# Reading a minibinder interface on Thioclava sulfite reductase

The binder covers one face of a helical stretch of sulfite reductase from Thioclava. This surface is acidic at one end, has a small hydrophobic patch flanked by glutamines in the middle, and finishes in serine and glycine.

Target sequence, possibly a single domain of the enzyme: MARAIPAQVVSANHLIEGDAIWFTGTGWCRSIAKAQVAETPEDAQVLLAQAQSGAEAARAVSLYLAEVAITPNGPRPTHFREIYRVRSHKTHPQLHEVS

Starting minibinder, 85 residues: SEAARSNRQFAINVLQLLLSKVDTSPADTLERIIRSAIRTLRKLEPAGPESARRYMRIFRRLLAVVRKDRALLKRMIQEALRELQ

Structure prediction before any mutation:
Amino acid sequence: MARAIPAQVVSANHLIEGDAIWFTGTGWCRSIAKAQVAETPEDAQVLLAQAQSGAEAARAVSLYLAEVAITPNGPRPTHFREIYRVRSHKTHPQLHEVS
Amino acid sequence: SEAARSNRQFAINVLQLLLSKVDTSPADTLERIIRSAIRTLRKLEPAGPESARRYMRIFRRLLAVVRKDRALLKRMIQEALRELQ
Repeated sequence: MARAIPAQVVSANHLIEGDAIWFTGTGWCRSIAKAQVAETPEDAQVLLAQAQSGAEAARAVSLYLAEVAITPNGPRPTHFREIYRVRSHKTHPQLHEVS
Repeated sequence: SEAARSNRQFAINVLQLLLSKVDTSPADTLERIIRSAIRTLRKLEPAGPESARRYMRIFRRLLAVVRKDRALLKRMIQEALRELQ
């Protein structure tokens, strides 16, 4: 059976600025391509646990697991909502770093 | 330190996740969660080496029993939570 479990990243919003941010495994960023990917449900749950443990300090709120496809250029969104969130950053590349 | 506090909270979060699944999930699922936690702590080690090593030891002890004794696994999770909280 070739049915794949979708890869996931942790998505959130910045508390103050309100825009989309993604967990990188060590911090948060505004480029989904830099997000840490979990390829199994178990890795996703643990990744979410990790992101939650530092969320307050990073001012990250509304954390959730978002599906992505893996490409040579990194993870990319597969759902319409996430595509819109990524597109909102393309006109302001200086905003890709959080902190 | 902030890294030590963050590592402690991560360990608590994973132990709580394991406790929520210990009675109902297959051993394979529990094992994958434990192994994922160990890998994550290894990546976190540079920022908080003492706490990362402490919590890796806890999860390695859980790993040693996960396929052998579910009742003992549950007791070990509960005890680790009592110690860390």

Every structure and every effect on binding described here comes from computation, not measurement.

Two binder helices share the site. On helix 1, F10 lies against target V46, A49 and Q50, and N13 hydrogen-bonds to the backbone of target A49. Binder S6 and Q9 meet target S53, while L17 rests on target Q45. On helix 2, T29, R32 and I33 gather around target E42, S36 and R39 engage target D43, and T40 meets target Q50. Substitutions are always in the binder, and each mutant is compared with the parent, the best design up to that point.

## E2G/L17Y

E2G/L17Y is expected to hurt badly. In the parent, E2 only grazes target A57, whereas L17 sits against target Q45. The mutant cannot be placed reliably on the target. Tyrosine may be too bulky here, and glycine may loosen the start of helix 1, but the two effects cannot be separated.

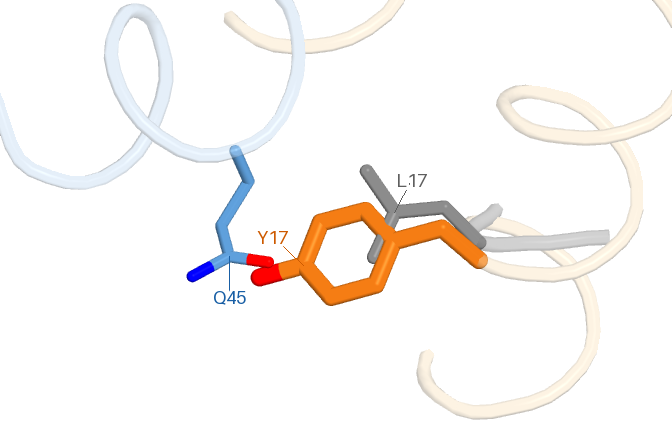
L17Y beside target Q45, with the old side chain in gray, the new one in orange and the target in blue. Each close-up shows one of several predicted models, with close polar atoms joined by dashes; the text follows the consensus of the predictions, so the two can differ.

## V14A/I33L

The calculation strongly disfavors V14A/I33L. Binder V14 brushes target A49 and I33 leans on target E42, but the mutant has no dependable binding mode. Both substitutions keep the side chains hydrophobic, which suggests that shape matters at one or both positions.

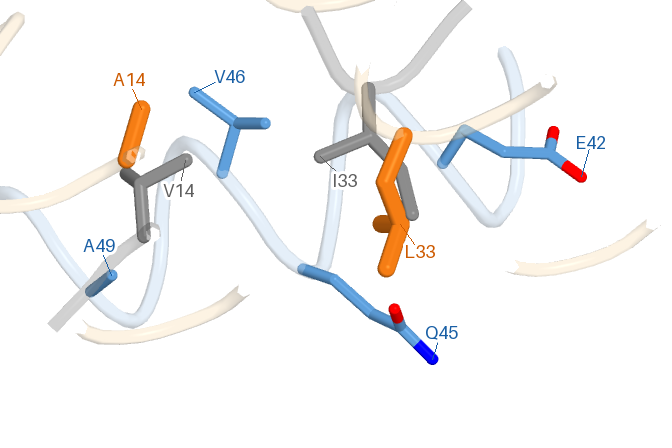
V14A and I33L with target E42, Q45, V46 and A49.

## E2R/R39S

E2R/R39S is predicted to bind more weakly. The salt bridge from R39 to target D43 disappears, and neither new residue keeps a lasting hold on the target. Serine is short and uncharged, so the lost bridge is the likelier cause, although position 2 changes too.

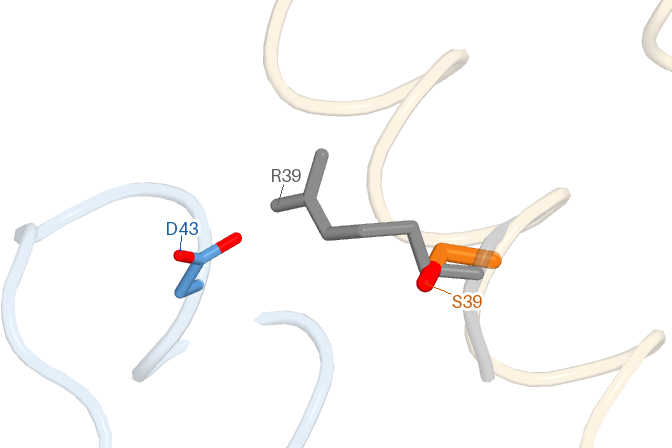
R39S opposite target D43.

## T29V/I33V

T29V/I33V is computed to be unfavorable. Both parent residues lie against target E42; afterwards V33 still does, while V29 only skims it. Losing the threonine hydroxyl and shortening the isoleucine may leave a poorer fit around this glutamate.

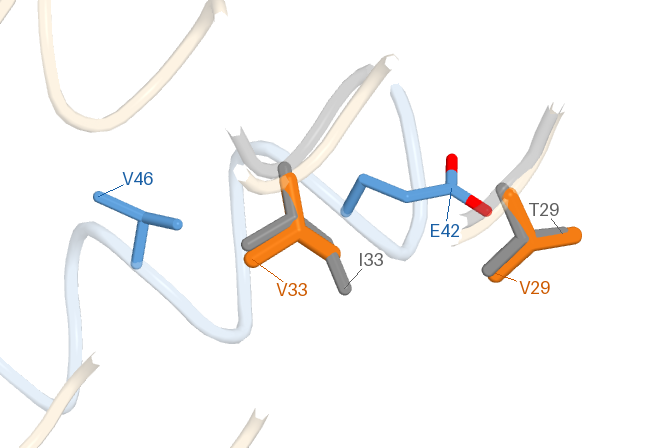
T29V and I33V near target E42 and V46.

## S6R/N13H

By the model, S6R/N13H is much less likely to bind. It replaces the residues that hydrogen-bond to target S53 and to the backbone of target A49, and no convincing complex emerges. A backbone partner has little freedom to adjust, so a histidine ring may be a poor stand-in for the asparagine amide.

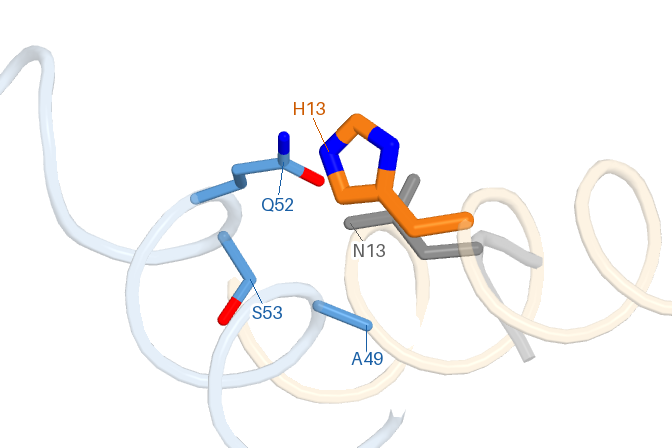
N13H with target A49, Q52 and S53.

## L17R/R32Y

L17R/R32Y is heavily disfavored by the calculation. In the parent, L17 contacts target Q45 and R32 forms a salt bridge with target E42. The mutant's position is uncertain, but tyrosine cannot supply that positive charge, and arginine at 17 puts a charge where a hydrophobic contact was.

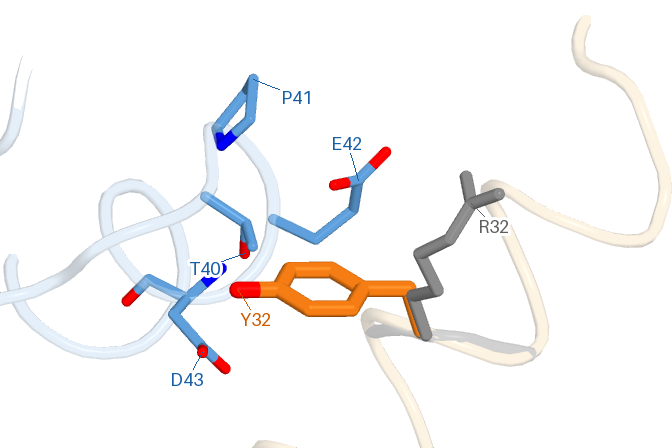
R32Y, overlaid on the parent's pose, with target T40, P41, E42 and D43.

## S6N/L62M

Predicted binding is essentially unchanged by S6N/L62M, and the parent stays. The hydrogen bond from S6 to target S53 gives way to glancing contacts with target S53 and G54, so it appears dispensable. Position 62, on helix 3, makes no consistent target contact with either side chain.

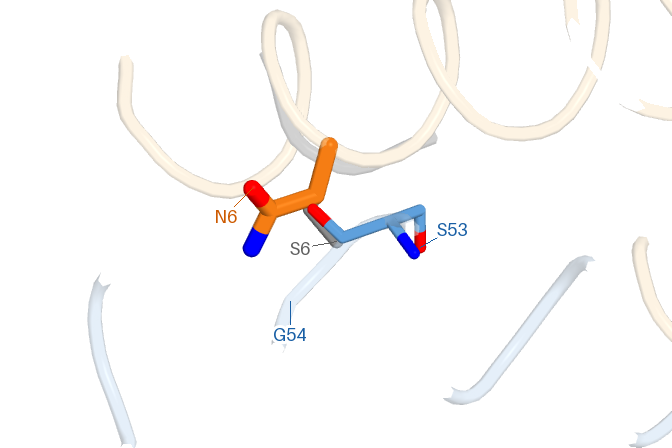
S6N next to target S53 and G54.

## S6Q/G48S

S6Q/G48S is expected to help, and it becomes the parent. Q6 trades the serine's hydrogen bond for packing against target G54. Glycine leaves the backbone exposed, and glutamine may have the reach to cover it where asparagine falls short. Binder loop residue 48 has no stable target contact before or after, though an indirect contribution remains possible.

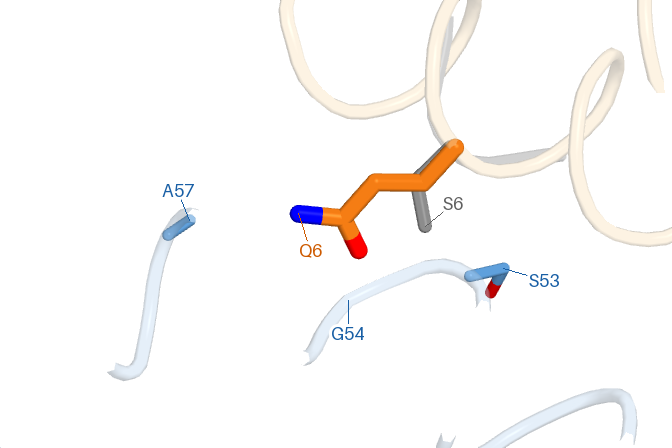
S6Q with target S53, G54 and A57.

## T40V/L41F

T40V/L41F is predicted to bind more tightly, and both substitutions are carried forward. V40 rests on target Q50 just as threonine did, while position 41 engages the target in neither form. The contacts alone do not explain the gain. A less polar surface at 40 or better internal packing from F41 could contribute.

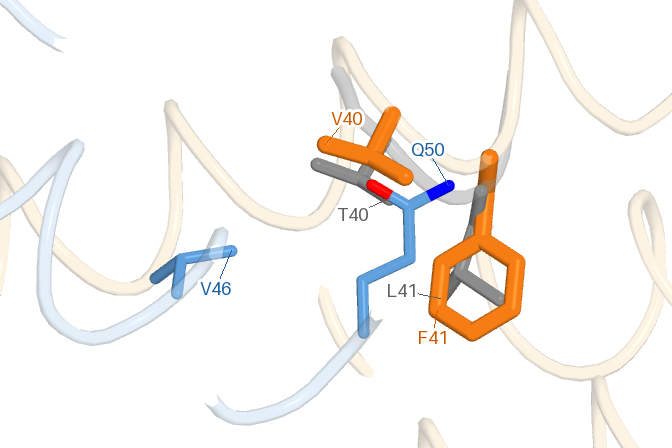
T40V and L41F with target V46 and Q50.

## F10H/L17K

F10H/L17K is computed to be highly unfavorable. The parent's F10 covers target V46, A49 and Q50, with L17 on target Q45, and the mutant finds no well-defined placement. Making both side chains more polar probably undermines the hydrophobic center of the interface.

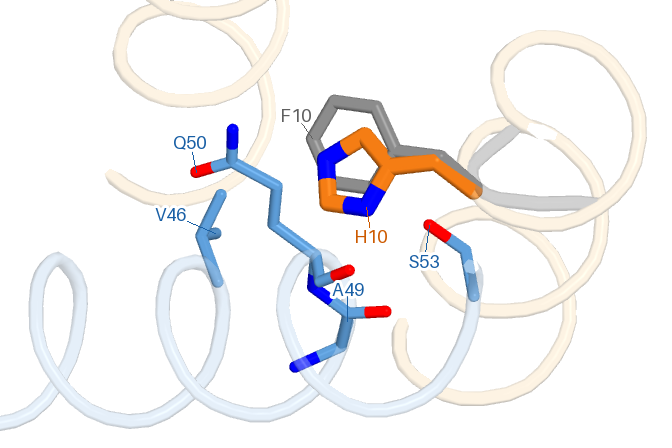
F10H, superimposed on the parent's pose, with target V46, A49, Q50 and S53.

## I33F/R39M

The model makes I33F/R39M far less likely to bind. Its contacts cannot be assigned with confidence, but methionine cannot reproduce the salt bridge from R39 to target D43. A phenyl ring may also be too large for the space I33 occupies beside target E42.

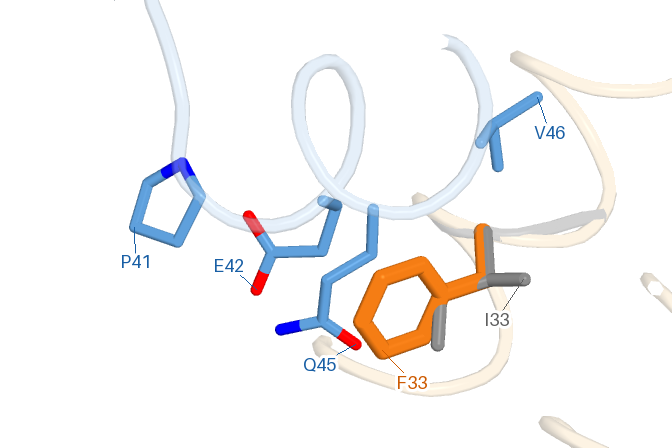
I33F, placed on the parent's pose, with target P41, E42, Q45 and V46.

## Q9N/I33K

Q9N/I33K is predicted to bind much more weakly. The parent sets Q9 against target S53 and I33 against target E42; the mutant yields no trustworthy arrangement. Lysine near a glutamate might seem attractive, but position 33 may need a snug hydrophobic shape more than a charge. Shortening residue 9 could add to the loss.

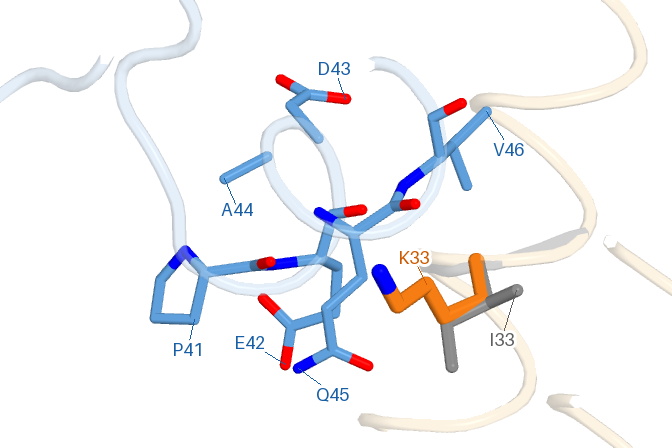
I33K, overlaid on the parent's pose, with target residues P41 through V46.

## F10W/N13H

F10W/N13H is expected to hurt severely. F10 and N13 converge on target A49, and with both enlarged the complex is no longer well defined. Crowding is a plausible reason. N13H also appears in an earlier strongly disfavored pair, so tryptophan itself cannot be judged from this result.

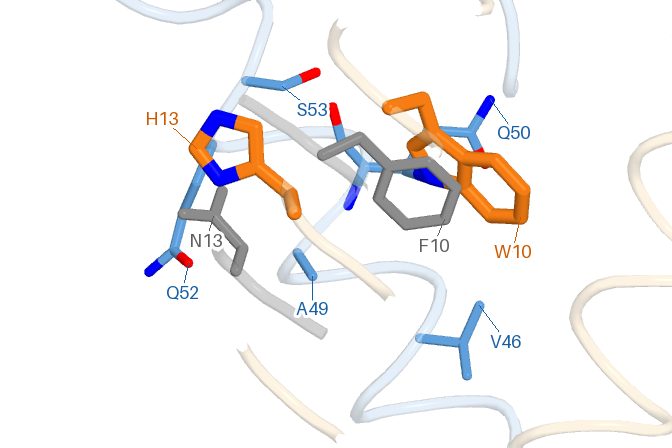
F10W and N13H facing target V46, A49, Q50, Q52 and S53.

## R39H/V40N

The calculation disfavors R39H/V40N by a wide margin. H39 loses the salt bridge to target D43, and N40 makes only light contact with target V46 and Q50, where valine sat against Q50. Histidine is shorter than arginine and mostly neutral, and asparagine is polar, so charge pairing and packing probably suffer together.

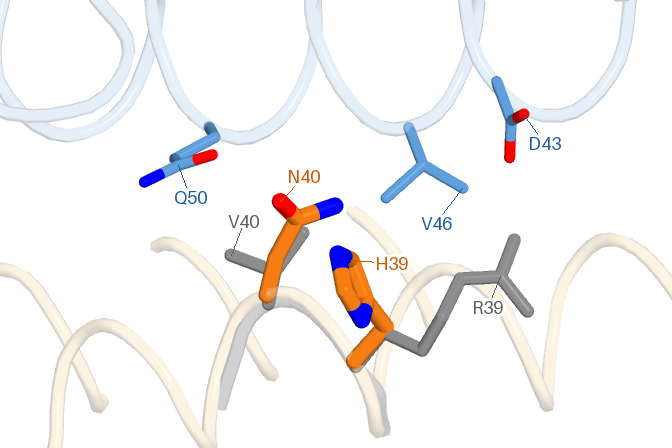
R39H and V40N with target D43, V46 and Q50.

## N13Q/R32G

N13Q/R32G is computed to be very unfavorable. Q13 still touches target A49 but no longer hydrogen-bonds to its backbone, suggesting that the extra methylene misplaces the amide. G32 gives up the salt bridge and most of the packing with target E42, and glycine may also destabilize helix 2.

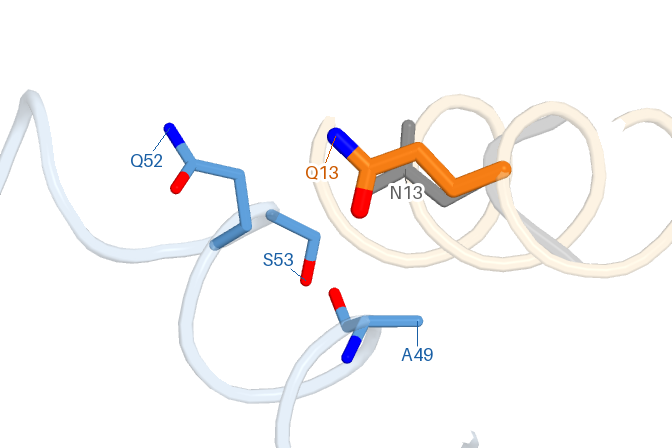
N13Q beside target A49, Q52 and S53.

## Q9R/E45A

Q9R/E45A is favored by the calculation and becomes the parent. R9 keeps the packing against target S53 and adds a hydrogen bond to its backbone. Binder residue 45 has no persistent target contact in either form. The new bond may help, but both substitutions also make the binder more positive, which could suit a site with an acidic end.

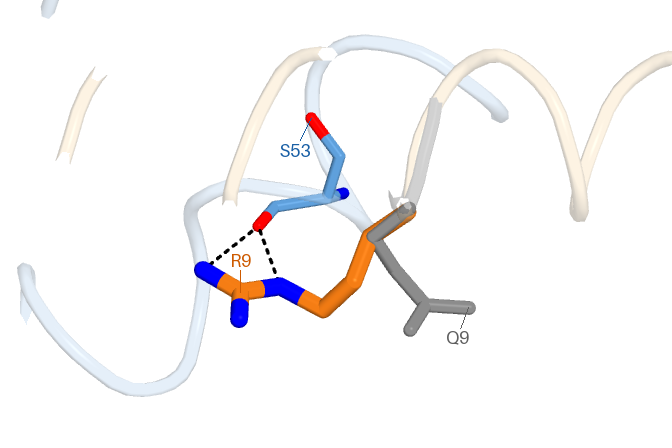
Q9R next to target S53.

## T24S/T29E

T24S/T29E is less likely to bind, by the model. E29 still lies against target E42, but now brings a negative charge close to it. Repulsion is the natural reading, since loop position 24 makes no sustained target contact as threonine or serine.

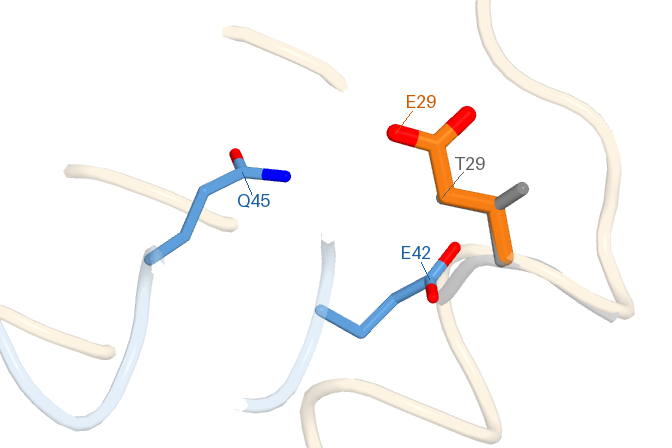
T29E with target E42 and Q45.

## R9Q/Q78E

R9Q/Q78E is computed to be about neutral, and the parent is retained. Q9 loses the backbone hydrogen bond but stays against target S53, while residue 78, on helix 4, has no regular target partner before or after. Unless Q78E compensates, that bond matters little, which cautions against crediting R9 alone for the earlier gain.

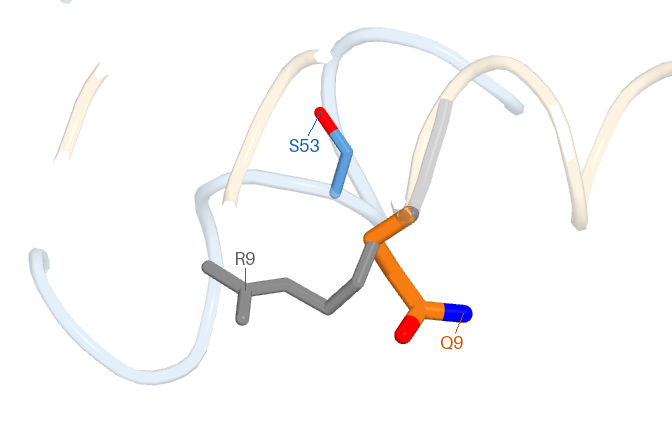
R9Q beside target S53.

## S6Q/Q9R/T40V/L41F/E45A/G48S and what the target asks for

The best design combines S6Q/G48S, T40V/L41F and Q9R/E45A. It is predicted to bind far more tightly than the starting design, and its interface is modelled with confidence.

Final sequence: SEAARQNRRFAINVLQLLLSKVDTSPADTLERIIRSAIRVFRKLAPASPESARRYMRIFRRLLAVVRKDRALLKRMIQEALRELQ

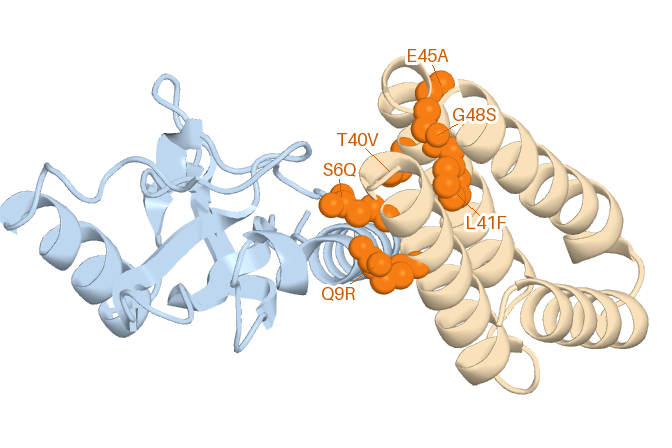
The whole final complex, with the target in pale blue, the binder in pale orange and side chains that differ from the start as orange spheres.

At the acidic end of the site, the predictions favor arginines at binder positions 32 and 39, paired with target E42 and D43. T29 and I33 fit around target E42, and every mutant that replaces I33 is disfavored. Binder S36, never varied, hydrogen-bonds to target D43 and touches target V46.

In the middle, they favor hydrophobic side chains of the existing size: F10 over target V46, A49 and Q50, L17 on target Q45, and V40 on target Q50. The short amide of N13 supplies the hydrogen bond to the backbone of target A49. The edge at target S53 and G54 appears more tolerant, accommodating glutamine at binder position 6 and arginine or glutamine at 9.

Because the substitutions come in pairs, these individual preferences remain inferences. Taken together, the predictions argue against removing either salt bridge, placing an acid beside target E42, reshaping N13 or I33, or making the central hydrophobic contacts bulkier or more polar.